# Redesigning a minibinder for a DUF1330 protein

The target is a DUF1330 domain-containing protein from Haliea sp. SAOS-164.

Target sequence: MRWPPGRDWWFNNMREKCQFLTAVQSNVPYVTERYPEARMTAYVIVDNDVIDPEPYREYLRLITPTVERYGGRYLVRAGRIHLHDTDWAPGRMVVIAFDDAAAARRWVEAEDVAPIHAMRRRHAHSRLVVIEGVDVAGDEPGVEGAA

Starting binder: PPPTIPELEAALERTSKAEEALFNILYAAAGDPGSITDGQRANLYRRYNEAKAMRKELIRQLAEAKQ

Every structure here was computed, and every binding outcome was judged from those predicted interfaces rather than measured.

## Round 1: Y27L and K66R

On the binder's first helix, Y27 lay against target R57 and L60, with a backbone hydrogen bond to R57. On its second helix, K66 grazed target H84. Swapping both improved predicted binding, and this design became the incumbent, the running best on which later swaps were made.

L27 preserved the tyrosine's contacts, while R66 hydrogen-bonded to the H84 backbone. Binder E13 and E20 also gained salt bridges to target R80 and R92, respectively. The added polar contacts probably helped, though neither swap can be credited alone.

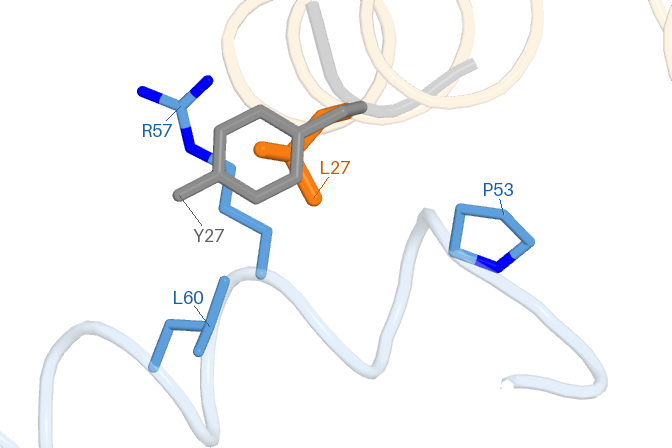
Y27L near target P53, R57 and L60, with the old side chain gray, the new one orange and target residues blue. Throughout, dashed lines are the polar contacts of just the one model drawn; the text follows the consensus of the predictions, so the two can differ.

## Round 2: A30N

Binder A30, on the first helix, rested against target E54 and R57. Asparagine there was predicted to destabilize the complex.

N30 hydrogen-bonded to the E54 backbone but left R57, and binder L27 lost target L60. The larger side chain may have nudged the helices apart.

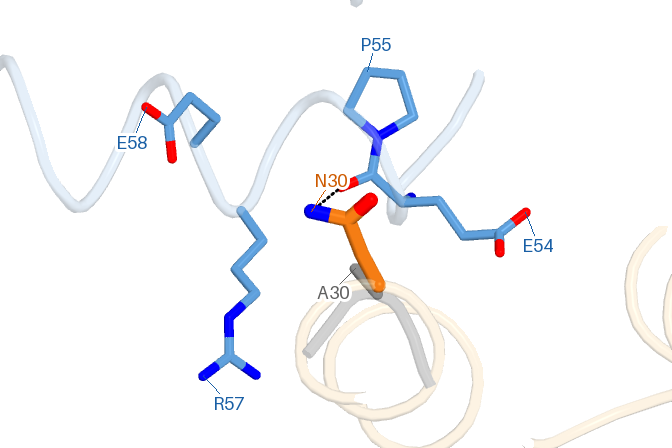
A30N with target E54, P55, R57 and E58.

## Round 3: A63Q

Late in the second helix, binder A63 met the target loop at T86 and D87. The calculation disfavored glutamine.

Q63 touched the same residues, so the contacts offer no clear explanation. Perhaps confining a flexible polar chain without a new hydrogen bond carried a cost.

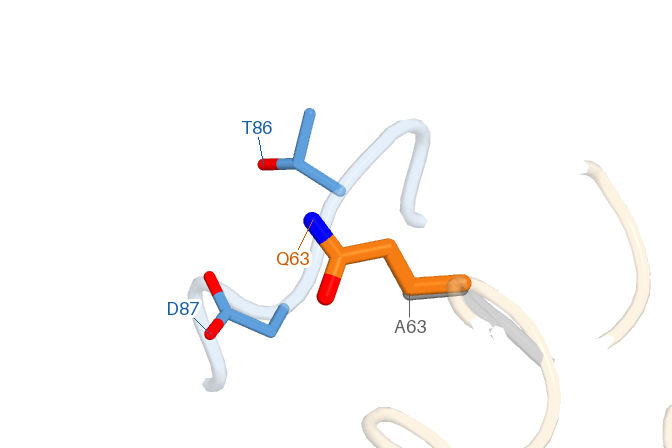
A63Q beside target T86 and D87.

## Round 4: G31L and R60L

Binder G31 only brushed target R57, and binder R60 was similarly marginal at target D87. With leucine at both positions, predicted binding was reduced.

L31 made fuller contact with R57, while the other leucine stayed peripheral. Losing a positive charge near D87 or a glycine at the first helix's end could have been responsible.

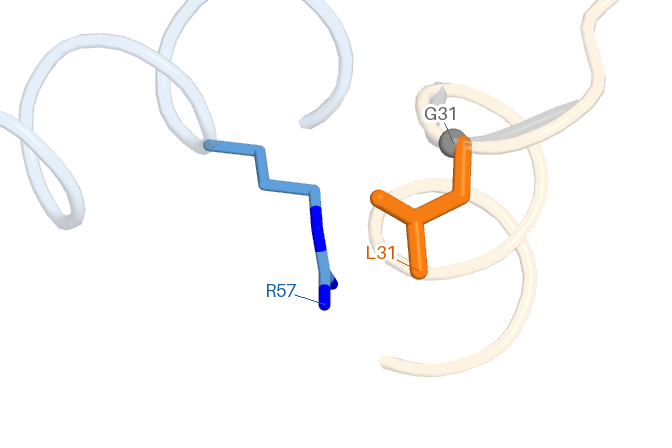
G31L near target R57, with the old binder superimposed on the new pose.

## Round 5: M54R

Binder M54, on the second helix, had no lasting contact with the target. Arginine was predicted to be advantageous and joined the incumbent.

R54 made no lasting contact either, leaving the gain unexplained. A positive charge might complement the acidic binding site from a distance or help the binder's own fold.

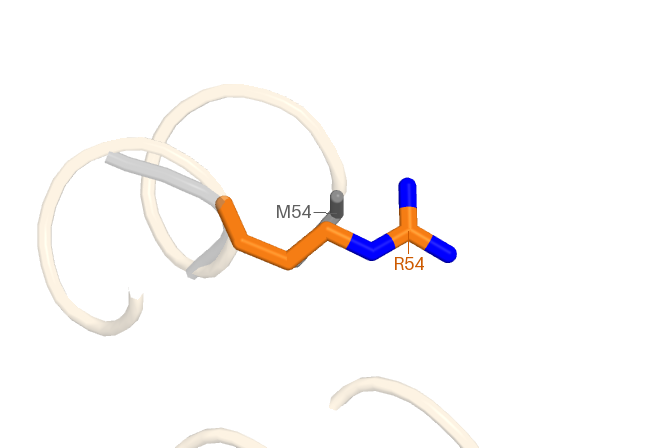
M54R, with no target residue near enough to draw.

## Round 6: L12F and F23H

Both swaps lay on the first helix, where binder L12 skimmed target H84 and F23 nestled among target V50, P53, Y56 and R92. The variant underperformed by a wide margin in silico.

F12 leaned on H84, but H23 lost Y56, and binder L27 lost target L60. A smaller, more polar ring plausibly suited this largely hydrophobic patch poorly, although L12F may share the blame.

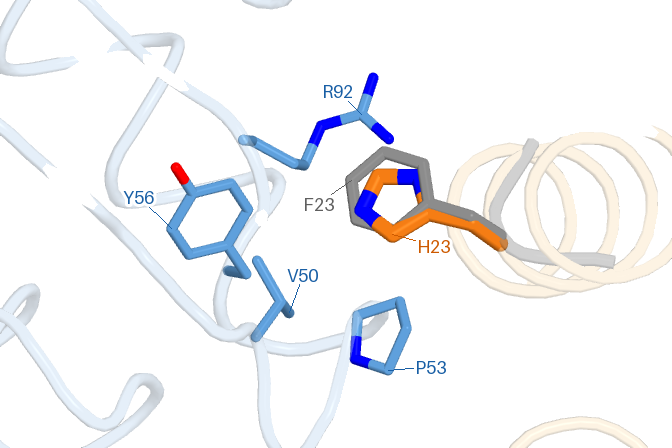
F23H among target V50, P53, Y56 and R92.

## Round 7: Y45R

Binder Y45, on the second helix, covered target D52, P53 and E54 and hydrogen-bonded to both the side chain and backbone of E54. Arginine was predicted to be damaging.

R45 offered only a salt bridge to E54, while binder L27 lost its hydrogen bond to target R57 and its contact with L60. Charge pairing apparently could not replace the ring's broad fit.

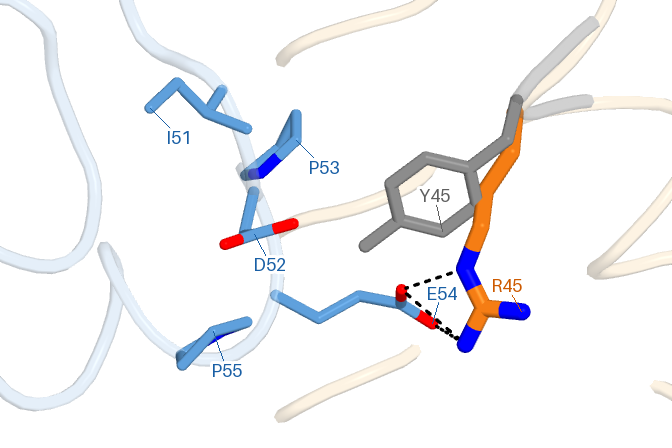
Y45R alongside target I51, D52, P53, E54 and P55.

## Round 8: Y45F

This swap removed just the hydroxyl from binder Y45, the hydrogen-bonding partner of target E54. Predicted binding was reduced.

F45 retained only P53, and binder L27 again lost target L60. Together with the arginine result, this suggested that the site needed both ring and hydroxyl.

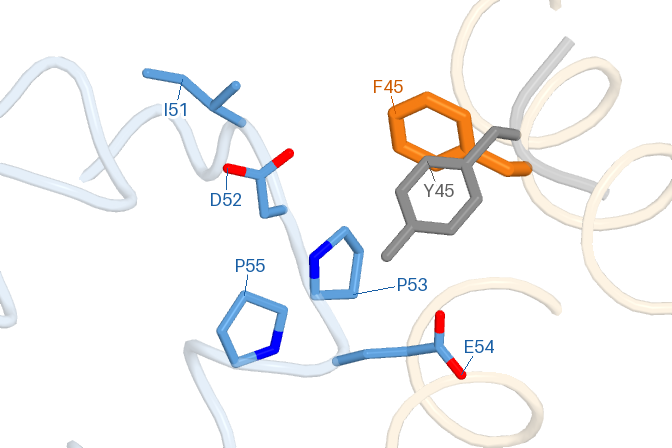
Y45F with target residues I51 through P55.

## Round 9: N49R

Binder N49 sat on the second helix without a consistent target partner. Arginine was predicted to be tolerated, with essentially no change, so the incumbent stayed.

R49 found no partner either. Added positive charge was evidently not enough by itself, suggesting that the effect of M54R depended on its position.

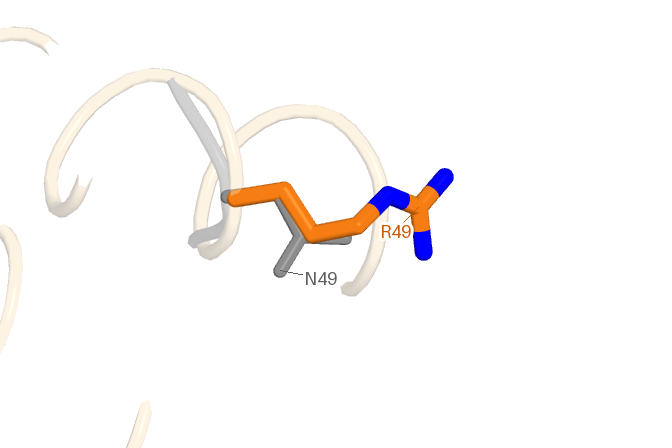
N49R, with no target residue within drawing range.

## Round 10: L26Y

From the first helix, binder L26 pressed against target P53 and E54. Tyrosine was predicted to destabilize the complex severely.

Y26 kept both contacts, but its neighbors shifted. Binder Y45 gained a hydrogen bond to the target I51 backbone while losing D52 and its bond to the E54 backbone, and binder L27 lost target L60. The ring was probably too bulky for this spot.

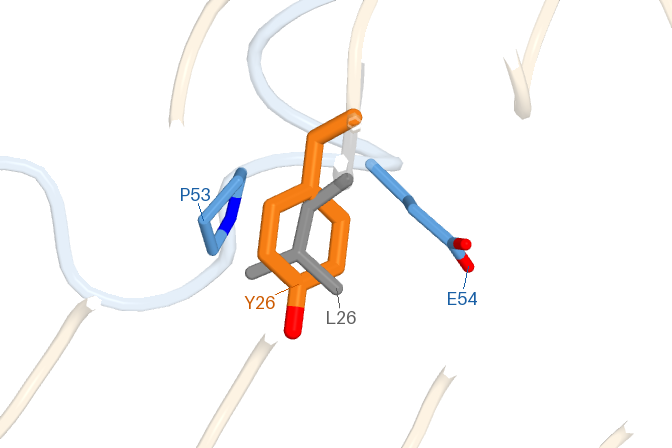
L26Y against target P53 and E54.

## Round 11: E20Y and R66Q

Binder E20 formed a salt bridge with target R92, and binder R66 hydrogen-bonded to the target H84 backbone. The double swap was disfavored by the calculation.

Y20 had no stable partner, and Q66 merely grazed H84 and D85. Removing two polar links likely explained the decline, though their separate values remained unknown.

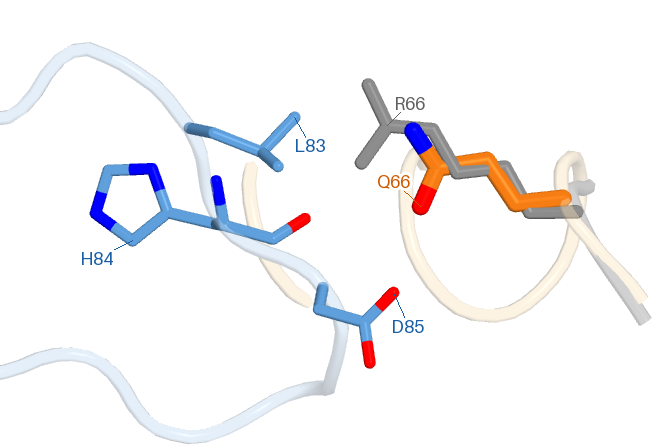
R66Q near target L83, H84 and D85.

## Round 12: F23Y and A30V

Binder F23 occupied the patch formed by target V50, P53, Y56 and R92, while A30 faced target E54 and R57. Enlarging both reduced predicted binding.

Y23 and V30 kept those partners, but binder L26 lost target E54 and L27 lost target L60. Either the hydroxyl or the branched valine may have disturbed how the first helix sat.

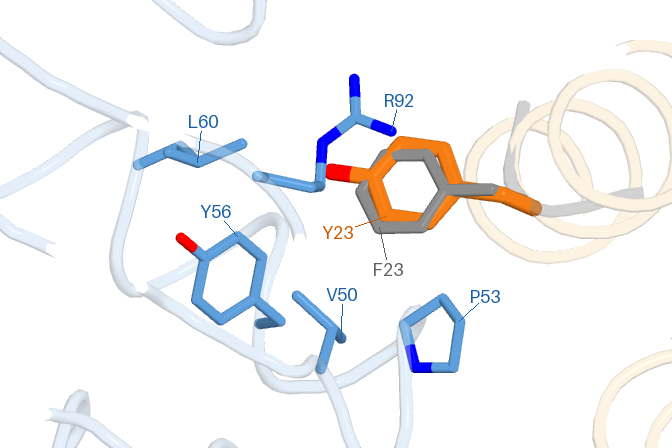
F23Y with target V50, P53, Y56, L60 and R92.

## Round 13: A53R and I59Y

On the second helix, binder A53 had no regular target contact, whereas I59 lay against the target loop at H84, D87 and A89. The pair was predicted to be damaging.

R53 remained unengaged. Y59 hydrogen-bonded to H84, kept A89 and reached W88 and P90, but gave up D87. The loop may prefer compact isoleucine despite these extra contacts, though A53R could also have mattered.

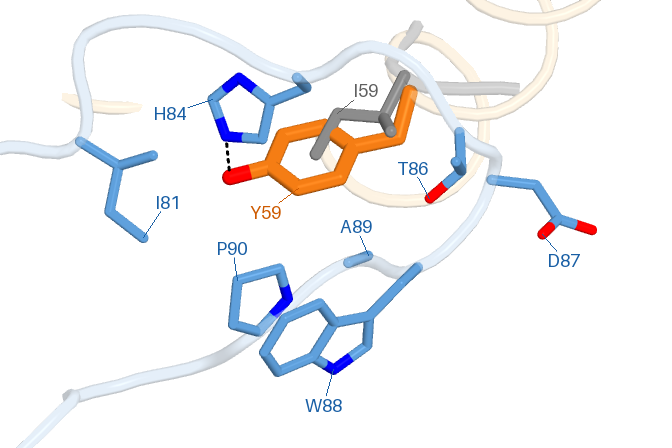
I59Y beside target I81, H84, T86, D87, W88, A89 and P90.

## Round 14: L26I

Binder L26, touching target P53 and E54, was replaced by its isomer isoleucine. The variant underperformed in silico.

I26 reached the same residues, yet binder L27 lost target L60. Isoleucine branches closer to the backbone, so shape as well as size seemed to matter here.

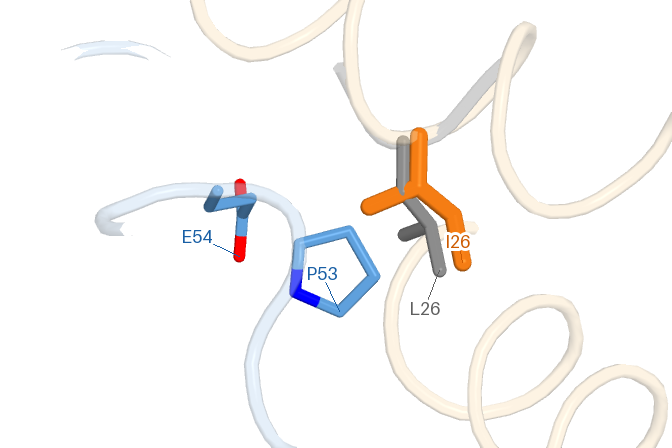
L26I next to target P53 and E54.

## Round 15: Y48M

Binder Y48, on the second helix, touched target P53 and hydrogen-bonded to the V50 backbone. Methionine was predicted to destabilize the complex.

M48 kept P53 but had no hydroxyl to offer V50, and binder Y45 lost its bond to the target E54 backbone. The two tyrosines probably supported each other's placement.

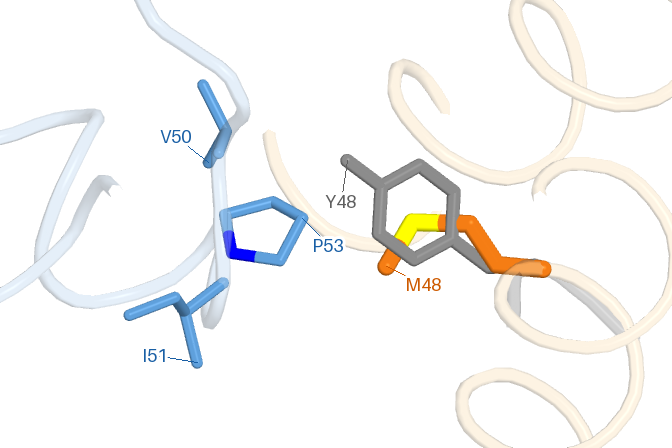
Y48M near target V50, I51 and P53.

## Round 16: F23Y and I59R

These swaps altered binder F23, among target V50, P53, Y56 and R92, and binder I59, against target H84, D87 and A89. The calculation strongly disfavored the combination.

Y23 lost Y56, and binder L27 lost target L60. R59 hydrogen-bonded to H84 and kept A89 but left D87, despite their opposite charges. Disturbing two hydrophobic contact points together may explain the size of the drop.

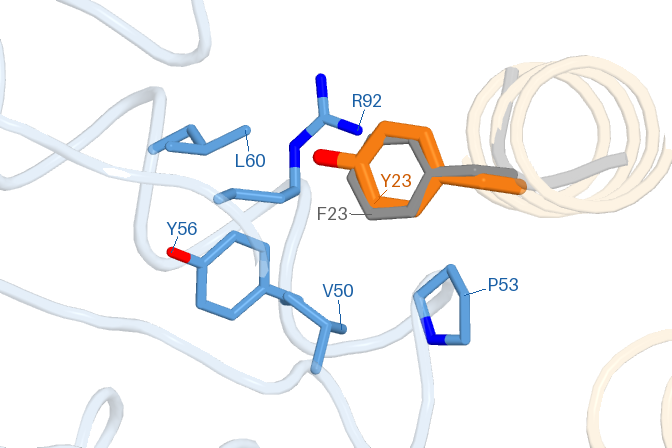
F23Y amid target V50, P53, Y56, L60 and R92.

## Round 17: A30G

This swap removed the methyl group with which binder A30 touched target E54 and R57. The variant outperformed the incumbent in silico and replaced it.

G30 only skimmed those residues, and binder L26 lost E54. However, binder A29 now met E54, and L27 added target Y56. Less bulk seemingly let the first helix settle more snugly, consistent with the setbacks in the asparagine and valine variants.

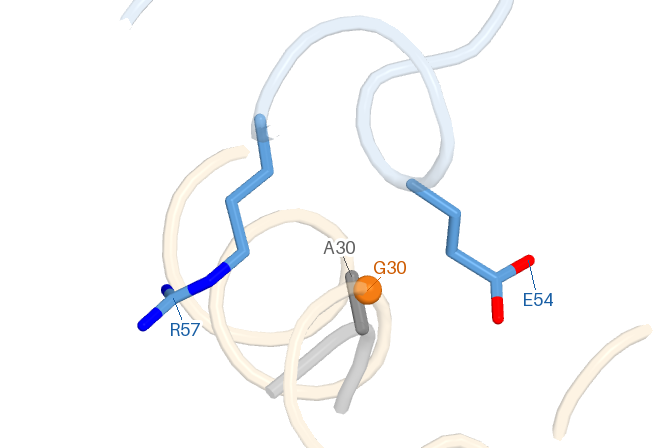
A30G facing target E54 and R57.

## What the predictions favor for this target

The best design carried Y27L, A30G, M54R and K66R. Its interface was modelled confidently, and its predicted binding was far better than the starting binder's.

Final binder: PPPTIPELEAALERTSKAEEALFNILLAAGGDPGSITDGQRANLYRRYNEAKARRKELIRQLAEARQ

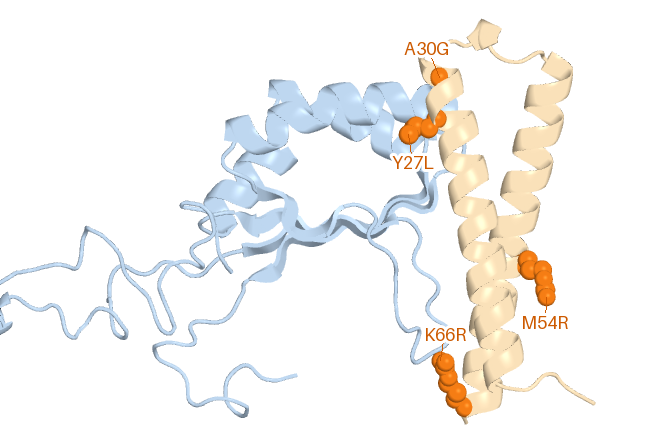
The whole final complex, with the target pale blue, the binder pale orange and side chains that differ from the start as orange spheres.

The predictions favor a close hydrophobic fit around the target helix from P53 to L60, supplied by binder F23, L26 and L27, with glycine leaving room at position 30. Binder Y45 and Y48 each provide a ring against target P53 and a hydroxyl for hydrogen bonding, to E54 and the V50 backbone respectively. At the target's H84 to A89 loop, compact I59 and small A63 were preferred, although changes at 23 and 59 were only tested alongside other swaps.

Charged residues complete the modelled interface. Binder E13 and E20 pair with target R80 and R92, binder R41 with target E54, and binder K52 and K56 with target D49. Binder R55 and R66 reach the backbone at target P90 and H84. Of these, only E20 and R66 were replaced once their contacts had formed. Arginine at binder position 54 was also favored, without direct contact.

The calculations argue against adding bulk at binder positions 26, 30 or 63, moving the branch point at 26, or replacing either interface tyrosine. They also discourage accepting a new hydrogen bond or salt bridge at the expense of existing fit: every variant that pulled binder L27 away from target L60 was predicted to bind less well.